How does a protein get a grip on a surface that is both oily and charged? On this target, a type II toxin-antitoxin system RelE/ParE family toxin from a Planctomycetota bacterium, the site mixes aromatic and aliphatic side chains with acids, an arginine and exposed loop backbone. A binder has to cover the greasy parts without stranding the polar groups beside them.

The target sequence: MSRVVLSEAARFDRREITAYTVERFGLAQARRLRDRFEATLNSLAESPLIGRTNEELDPPGRSFRYFVVMKSFIIVYEPTDAGIRVARLLHGARNLAAELDRDAGDED

The starting binder, a 123-residue nanobody: QVQLQESGGGLVQAGGSLRLSCTASGRTLWLFAMGWFRQAPGKDREFVAAIRWFSGFTDNAGSVKGRFTISRDNAKNTVYLQMNSLKPEDTAVYYCAASSSYPLRSVSTADYWGQGTQVTVSS

The two are predicted to dock like this:
Amino acid sequence: MSRVVLSEAARFDRREITAYTVERFGLAQARRLRDRFEATLNSLAESPLIGRTNEELDPPGRSFRYFVVMKSFIIVYEPTDAGIRVARLLHGARNLAAELDRDAGDED
Amino acid sequence: QVQLQESGGGLVQAGGSLRLSCTASGRTLWLFAMGWFRQAPGKDREFVAAIRWFSGFTDNAGSVKGRFTISRDNAKNTVYLQMNSLKPEDTAVYYCAASSSYPLRSVSTADYWGQGTQVTVSS
Repeated sequence: MSRVVLSEAARFDRREITAYTVERFGLAQARRLRDRFEATLNSLAESPLIGRTNEELDPPGRSFRYFVVMKSFIIVYEPTDAGIRVARLLHGARNLAAELDRDAGDED
Repeated sequence: QVQLQESGGGLVQAGGSLRLSCTASGRTLWLFAMGWFRQAPGKDREFVAAIRWFSGFTDNAGSVKGRFTISRDNAKNTVYLQMNSLKPEDTAVYYCAASSSYPLRSVSTADYWGQGTQVTVSS
């Protein structure tokens, strides 16, 4: 069974995204977002190499993969032997998310 | 990899107001929080206020609560510190700081620092 491990920073991110979404868009939208994140994280744990690499975004000495969710959120993670370790869940990066999606098409 | 640039410091009379700005550039994707510390002559650098980069949640030191307000402008990658009802004891060099992995609360949690801007409050 593939495993999803969230860093402490990613746990903070998840709580903040949830609180913000409830405040701005209501409980129903927050539940949809939670379900989408959970499903996506499980899918990434089963296929850890799907996310894109991007050396320009990486902090020094680290290599991460980036996966766009719902056009405005980015899951930042590393593959592990058992699945993935999530470094961050980023919110509000729509311009960057659009760039990551375009690069996917261009590389084909 | 993140650069912070402050502005807005200066000389002001007690009871007056100032607004500090700090603009982040570089690899800002990873920022968790931005905020302000200050250092008075002969004292340690101390926390003033912080704001979470995306959620906008704020935290203020007790000594400035009710007088200082931190805010942000997402379009400009900028945070502001509005300082009202200034007192002579607010005189210090004010430093912008940012964290990438942890809430910004103490000097040890800051990963990036600005150069500092002097705020002087005269009696």

Numbering runs sequentially along each chain, with no antibody scheme. Every structure here was computed, and every verdict on binding came from those predicted interfaces rather than from measurement.

At the start, the nanobody's CDR1 loop lay against the target's loop around Leu57 and the neighboring strands. CDR2 met the helix bearing Glu16, and CDR3 sat near Glu8, Phe12 and Arg88. A script made swaps in the parent sequence, meaning the best design so far, and each variant was compared with that parent.

Leu31→Trp + Phe57→Leu was a probable impairment. In the parent, CDR1's Leu31 had grazed the target's Arg88, and CDR2's Phe57 had rested on Ala19. The variant could not be placed reliably on the target, so neither the added bulk nor the lost ring could be singled out.

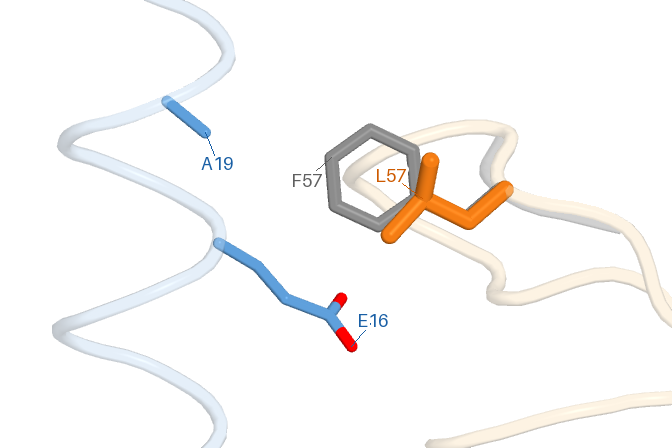
Phe57→Leu near target Glu16 and Ala19, laid onto the parent's pose, with the old side chain gray, the new one orange and target residues blue. Only one of the repeated predictions is pictured each time, with dashes for its possible hydrogen bonds; the discussion ignores those that don't recur across predictions.

Next came Leu29→Ile + Arg52→Leu, which was predicted to hurt binding. The binder's Leu29 had nestled among target Leu57, Leu90 and Leu96, while Arg52 had formed a salt bridge with Glu16. Leucine cannot replace that charge, and isoleucine branches closer to the backbone. Either might have mattered, but the modelled complex was too uncertain to tell.

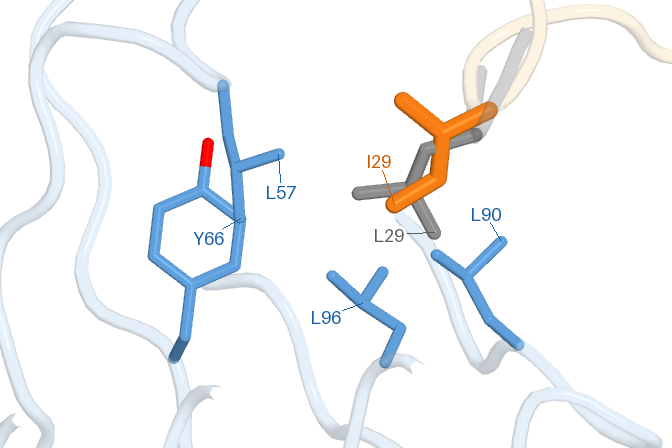
Leu29→Ile beside target Leu57, Tyr66, Leu90 and Leu96.

The model said Trp30→Ile + Ser101→Gly greatly weakened the interface, and it offered no dependable arrangement. The binder's Trp30 had lain against target Pro59, Phe64, Tyr66, Val76 and Arg88, hydrogen-bonding to the Leu57 backbone. Ser101 had only brushed Ala9. Isoleucine lacks both the broad ring and its NH donor, making it the likelier culprit.

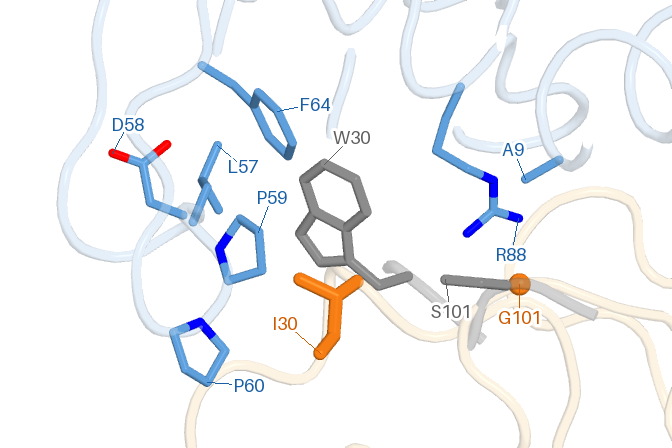
Trp30→Ile + Ser101→Gly with target Ala9, Leu57, Pro59, Phe64 and Arg88.

Arg27→Lys + Ser101→Gly was a probable improvement, and a large one. CDR1's Arg27 had hydrogen-bonded to the backbone of target Glu56, and lysine reached the backbone of Asp58 as well. Gly101 lightly touched Ala9, Phe12 and Arg88, perhaps because losing a side chain let CDR3 settle closer. The credit could not be divided, and both swaps entered the parent sequence.

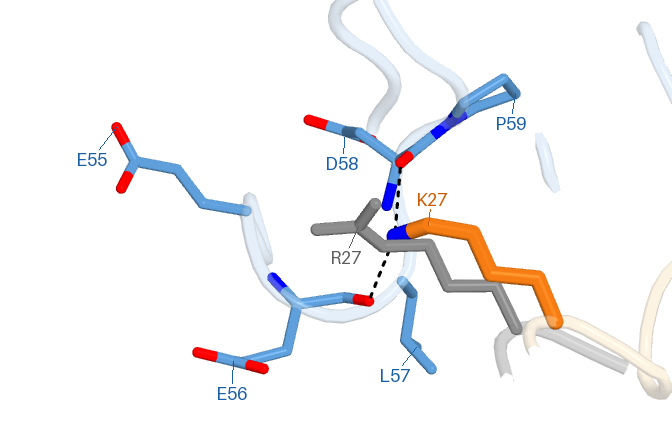
Arg27→Lys along the target loop from Glu55 to Pro59.

With Leu31→Val + Ser55→Gln, predicted binding suffered badly. The binder's Leu31 had only skimmed Arg88, but CDR2's Ser55 had hydrogen-bonded to target Glu16. Glutamine can also donate such a bond, though its reach may have been too long. Without a trustworthy structure, that remained a guess.

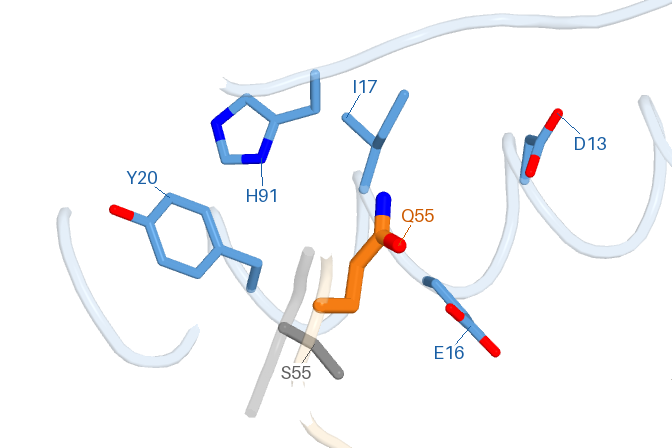
Ser55→Gln near target Asp13, Glu16, Ile17, Tyr20 and His91.

According to the model, Phe32→Met + Ser55→Thr weakened the interface. Threonine kept the hydrogen bond to target Glu16. CDR1's Phe32 had covered Phe12 and Glu16, whereas methionine lay against Ala9 and Phe12. Elsewhere, the binder's Phe54 lost touch with Phe73 and its Tyr102 with Glu8, suggesting that the changes had shifted the wider fit.

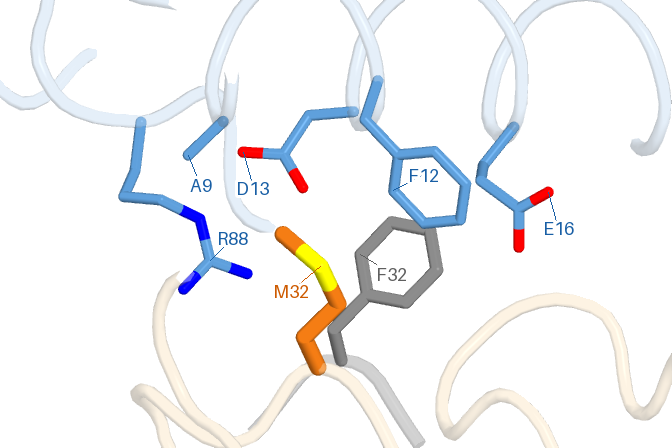
Phe32→Met with target Ala9, Phe12, Asp13, Glu16 and Arg88.

Leu29→Gly + Gly101→Ser was a probable impairment, and a severe one, with no well-defined complex. Glycine removed the side chain that had met target Leu90 and Leu96, presumably leaving that oily patch uncovered. Serine also undid part of the earlier gain's pair of swaps, so the blame could have been shared.

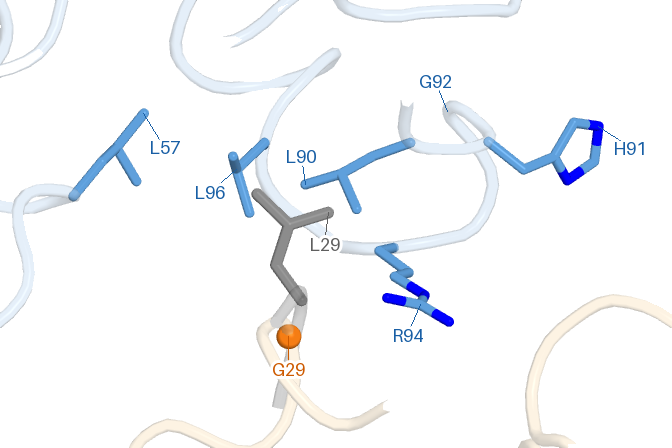
Leu29→Gly facing target Leu57, Leu90, His91 and Leu96.

Then there was Lys27→Pro + Ser55→Glu, expected to do serious harm to binding. Proline had no amine to offer the backbone of target Glu56 and Asp58, and glutamate put an acid where serine had bonded to the acidic Glu16. Both were plausible reasons why the model could not settle on a placement.

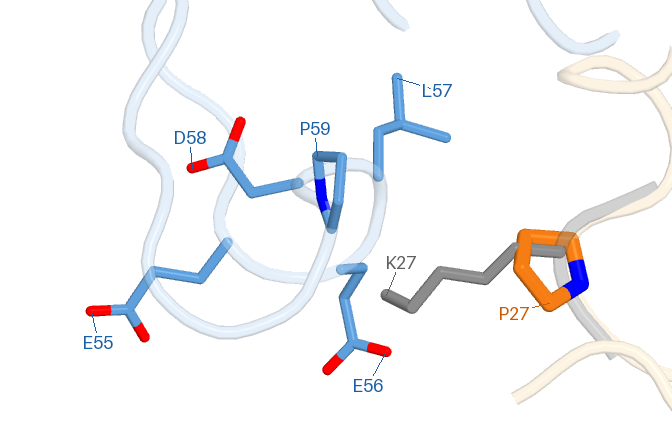
Lys27→Pro laid onto the parent's pose, beside target Glu56, Leu57 and Asp58.

In the model, Arg52→Phe + Phe54→Trp weakened the interface sharply. Phe52 still touched target Glu16, but the salt bridge was gone. CDR2's Phe54 had contacted Glu16, Ile17, Tyr20, Phe73 and His91, while the larger tryptophan lay along His91, Gly92 and Ala93, away from the helix. A new contact between the binder's Leu29 and Leu57 evidently did not compensate.

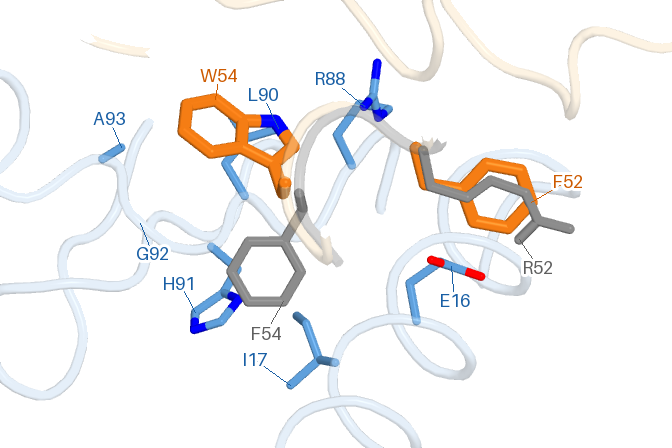
Phe54→Trp + Arg52→Phe with target Glu16, Ile17, His91, Gly92 and Ala93.

Phe54→Leu was a probable improvement. Leucine gave up target Phe73 but kept Glu16, Ile17, Tyr20 and His91. Next door, the binder's Ser55 gained a backbone hydrogen bond to Glu16, although Tyr102 lost its hydrogen bond to Glu8. A more compact hydrophobe may have let CDR2 sit more snugly on the helix. Leu54 joined the parent sequence.

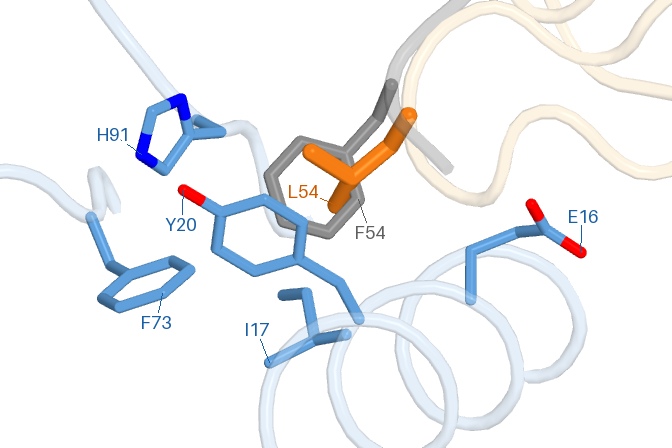
Phe54→Leu among target Glu16, Ile17, Tyr20, Phe73 and His91.

Phe32→Leu + Tyr102→Glu was predicted to hurt binding a great deal. Leu32 held on to target Phe12 but no longer reached Glu16. CDR3's Tyr102 had leaned on Glu8 and Phe12, whereas glutamate made no lasting contact, possibly repelled by Glu8. The binder's Arg52 picked up a contact with Phe12, without rescuing the variant.

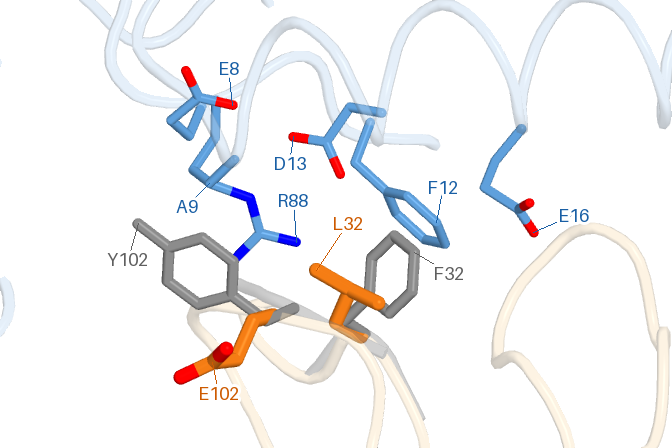
Phe32→Leu + Tyr102→Glu near target Glu8, Phe12, Asp13 and Glu16.

The model had Leu31→Gln + Gly101→Met weakening the interface drastically, leaving the binder's position unresolved. Both original residues had made only glancing contact, Leu31 with target Arg88 and Gly101 with Ala9, Phe12 and Arg88. Those contacts explained little, though methionine may have needed room that was not there.

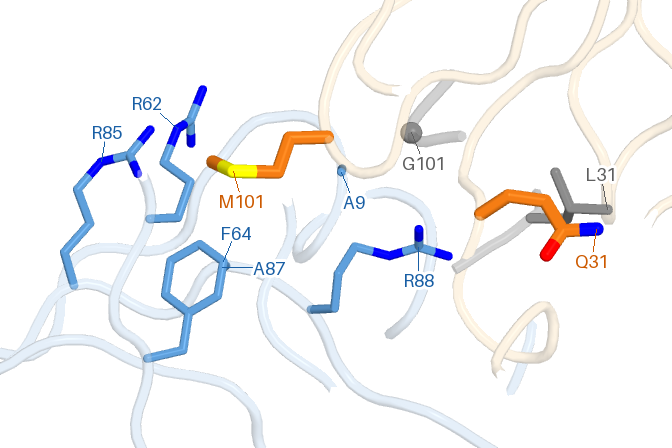
Gly101→Met + Leu31→Gln with target Ala9, Arg62, Phe64 and Arg88.

Phe32→Asn was a probable impairment. Asparagine still met target Phe12 but lost Glu16, and the binder's Arg52 again came up against Phe12. Because this swap stood alone, it suggested that a small polar amide was a poor substitute for a ring broad enough to span both target residues.

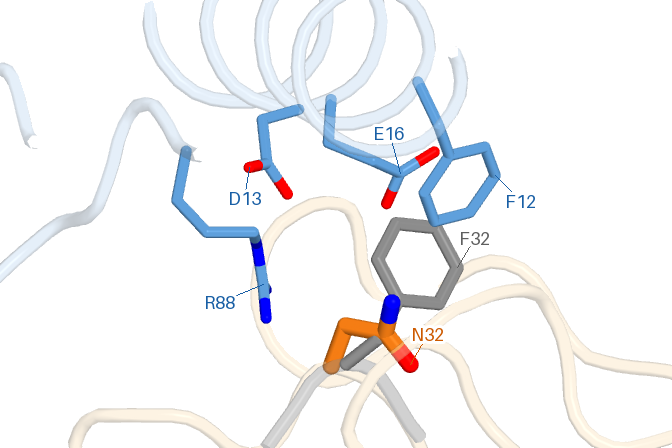
Phe32→Asn beside target Phe12, Asp13, Glu16 and Arg88.

As for Ser55→Asn, the predicted loss of binding was large, and no convincing complex emerged. The binder's serine had been bonding to target Glu16 through both its hydroxyl and its backbone. Asparagine is polar too, so the result pointed to a need for the right size and geometry as well.

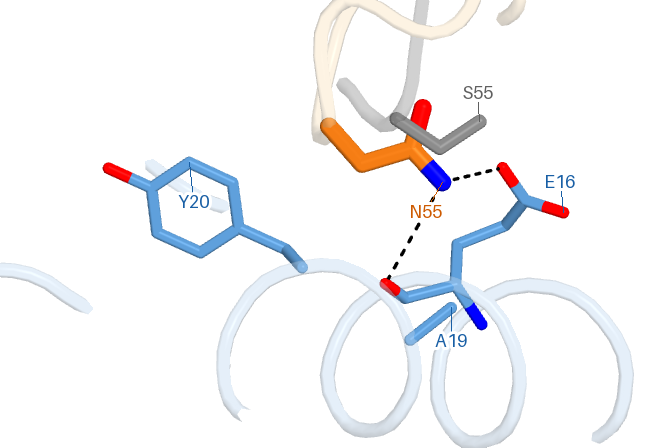
Ser55→Asn near target Glu16, Ala19 and Tyr20.

The model indicated that Gly101→Phe weakened the interface severely. Glycine had sat just within reach of target Ala9, Phe12 and Arg88, and with a ring there the binder had no reliable placement. The light contact may have signaled a tight space, or CDR3 may have needed glycine's flexibility.

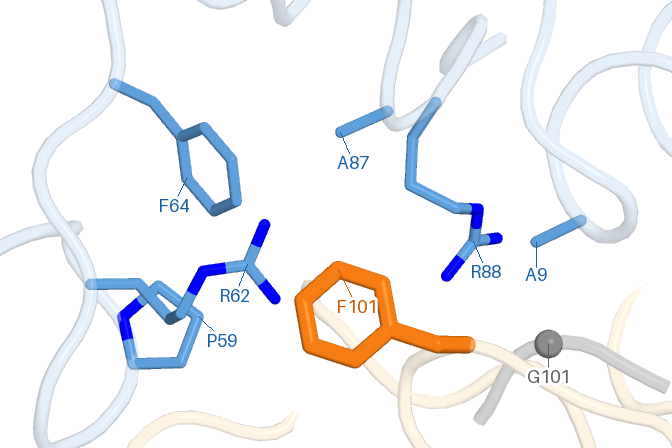
Gly101→Phe with target Ala9, Arg62, Phe64 and Arg88.

Trp30→Ile + Ser55→Leu was a probable impairment on a large scale, with an uncertain structure. It removed the ring from the target's pocket around Phe64 and Tyr66, along with the hydroxyl that had bonded to Glu16. Neither aliphatic replacement could donate a side-chain hydrogen bond, so either could have been responsible.

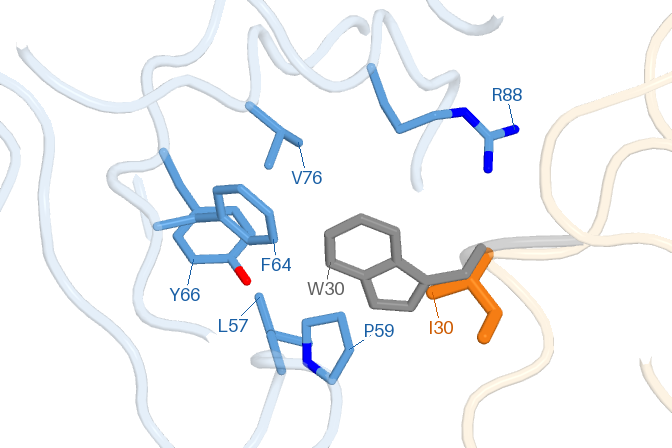
Trp30→Ile laid onto the parent's pose, among target Leu57, Pro59, Phe64, Tyr66, Val76 and Arg88.

Next was Leu31→Ile + Tyr102→Ser, which was predicted to help binding. Isoleucine grazed target Arg88 just as leucine had, and serine kept Phe12 while letting go of Glu8. The contacts did not explain the gain, though they showed that the interface could do without the tyrosine ring. Both swaps passed into the parent sequence.

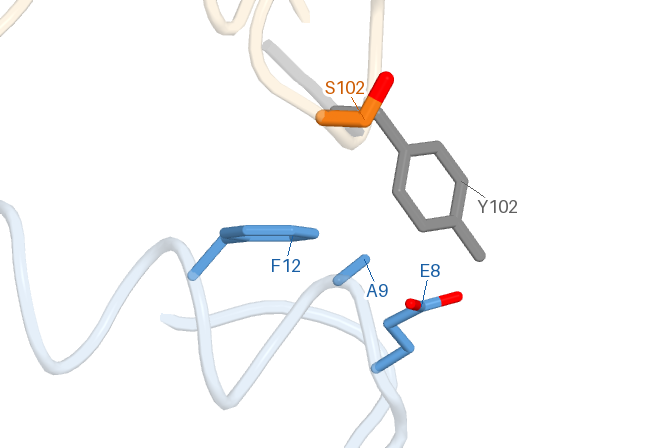
Tyr102→Ser beside target Glu8, Ala9 and Phe12.

By the model's account, Phe32→Val + Ser55→Asp greatly weakened the interface, and the complex could not be pinned down. Valine was probably too short to span target Phe12 and Glu16, while aspartate brought a negative charge to Glu16's former hydrogen-bonding partner.

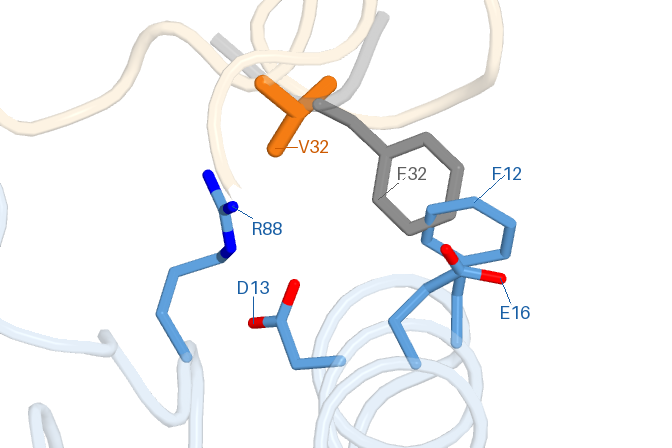
Phe32→Val near target Phe12, Asp13, Glu16 and Arg88.

Leu54→Ala was a probable impairment, and a large one. Leucine had fitted against target Glu16, Ile17, Tyr20 and His91, but alanine held none of them steadily, and the binder's Ser55 lost its backbone bond to Glu16. Lys27 regained the Glu56 backbone and Leu29 touched Leu57, to no avail. Trimming phenylalanine to leucine had helped, but a lone methyl apparently left the hollow empty.

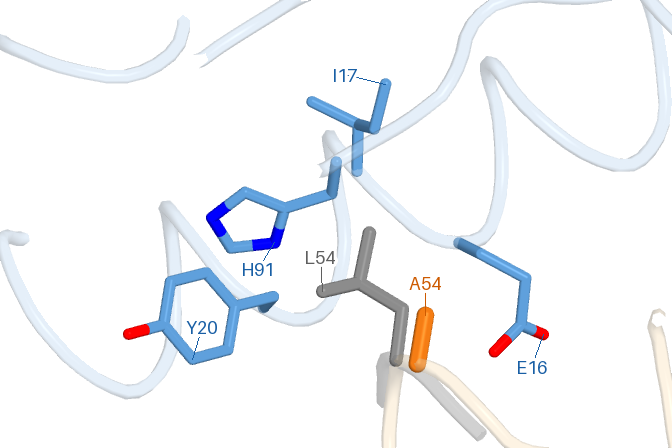
Leu54→Ala facing target Glu16, Ile17, Tyr20 and His91.

The best design overall carried Arg27→Lys + Leu31→Ile + Phe54→Leu + Ser101→Gly + Tyr102→Ser. Its predicted binding was far better than the starting design's, and its interface was modelled with confidence.

The final sequence: QVQLQESGGGLVQAGGSLRLSCTASGKTLWIFAMGWFRQAPGKDREFVAAIRWLSGFTDNAGSVKGRFTISRDNAKNTVYLQMNSLKPEDTAVYYCAASSGSPLRSVSTADYWGQGTQVTVSS

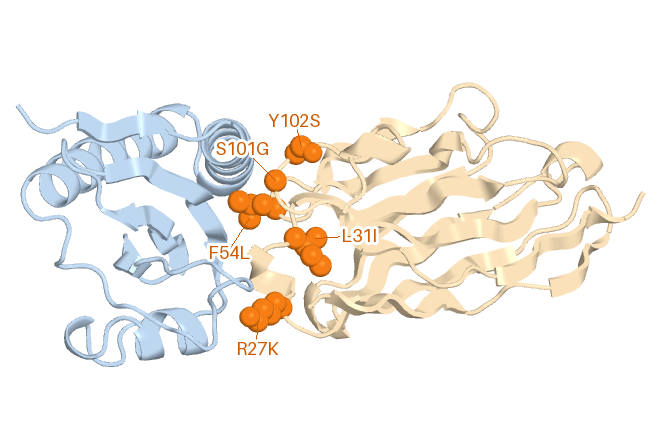
The whole final complex, with the target pale blue, the binder pale orange and side chains that differ from the start as orange spheres.

The predictions favored a binder that covered the target's oily patches while supplying donors to its acids and backbone. In CDR1, that meant Trp30 in the pocket around target Phe64 and Tyr66, Leu29 against Leu90 and Leu96, Phe32 across Phe12 and Glu16, and Lys27 at the Asp58 backbone. In CDR2, it meant a positive Arg52 and a small, hydroxyl-bearing Ser55 at target Glu16, with a medium-sized hydrophobe, Leu54, against Ile17, Tyr20 and His91. In CDR3, small residues at 101 and 102 accompanied Ser100's backbone bond to Arg88 and Pro103's contact with Phe12.

Single swaps gave the clearest computed warnings, against asparagine at binder position 32 or 55, alanine at 54 and a bulky ring at 101. Paired swaps argued more tentatively against shrinking Trp30 or Leu29, removing the charge at 52, or placing acids opposite the target's Glu8 and Glu16.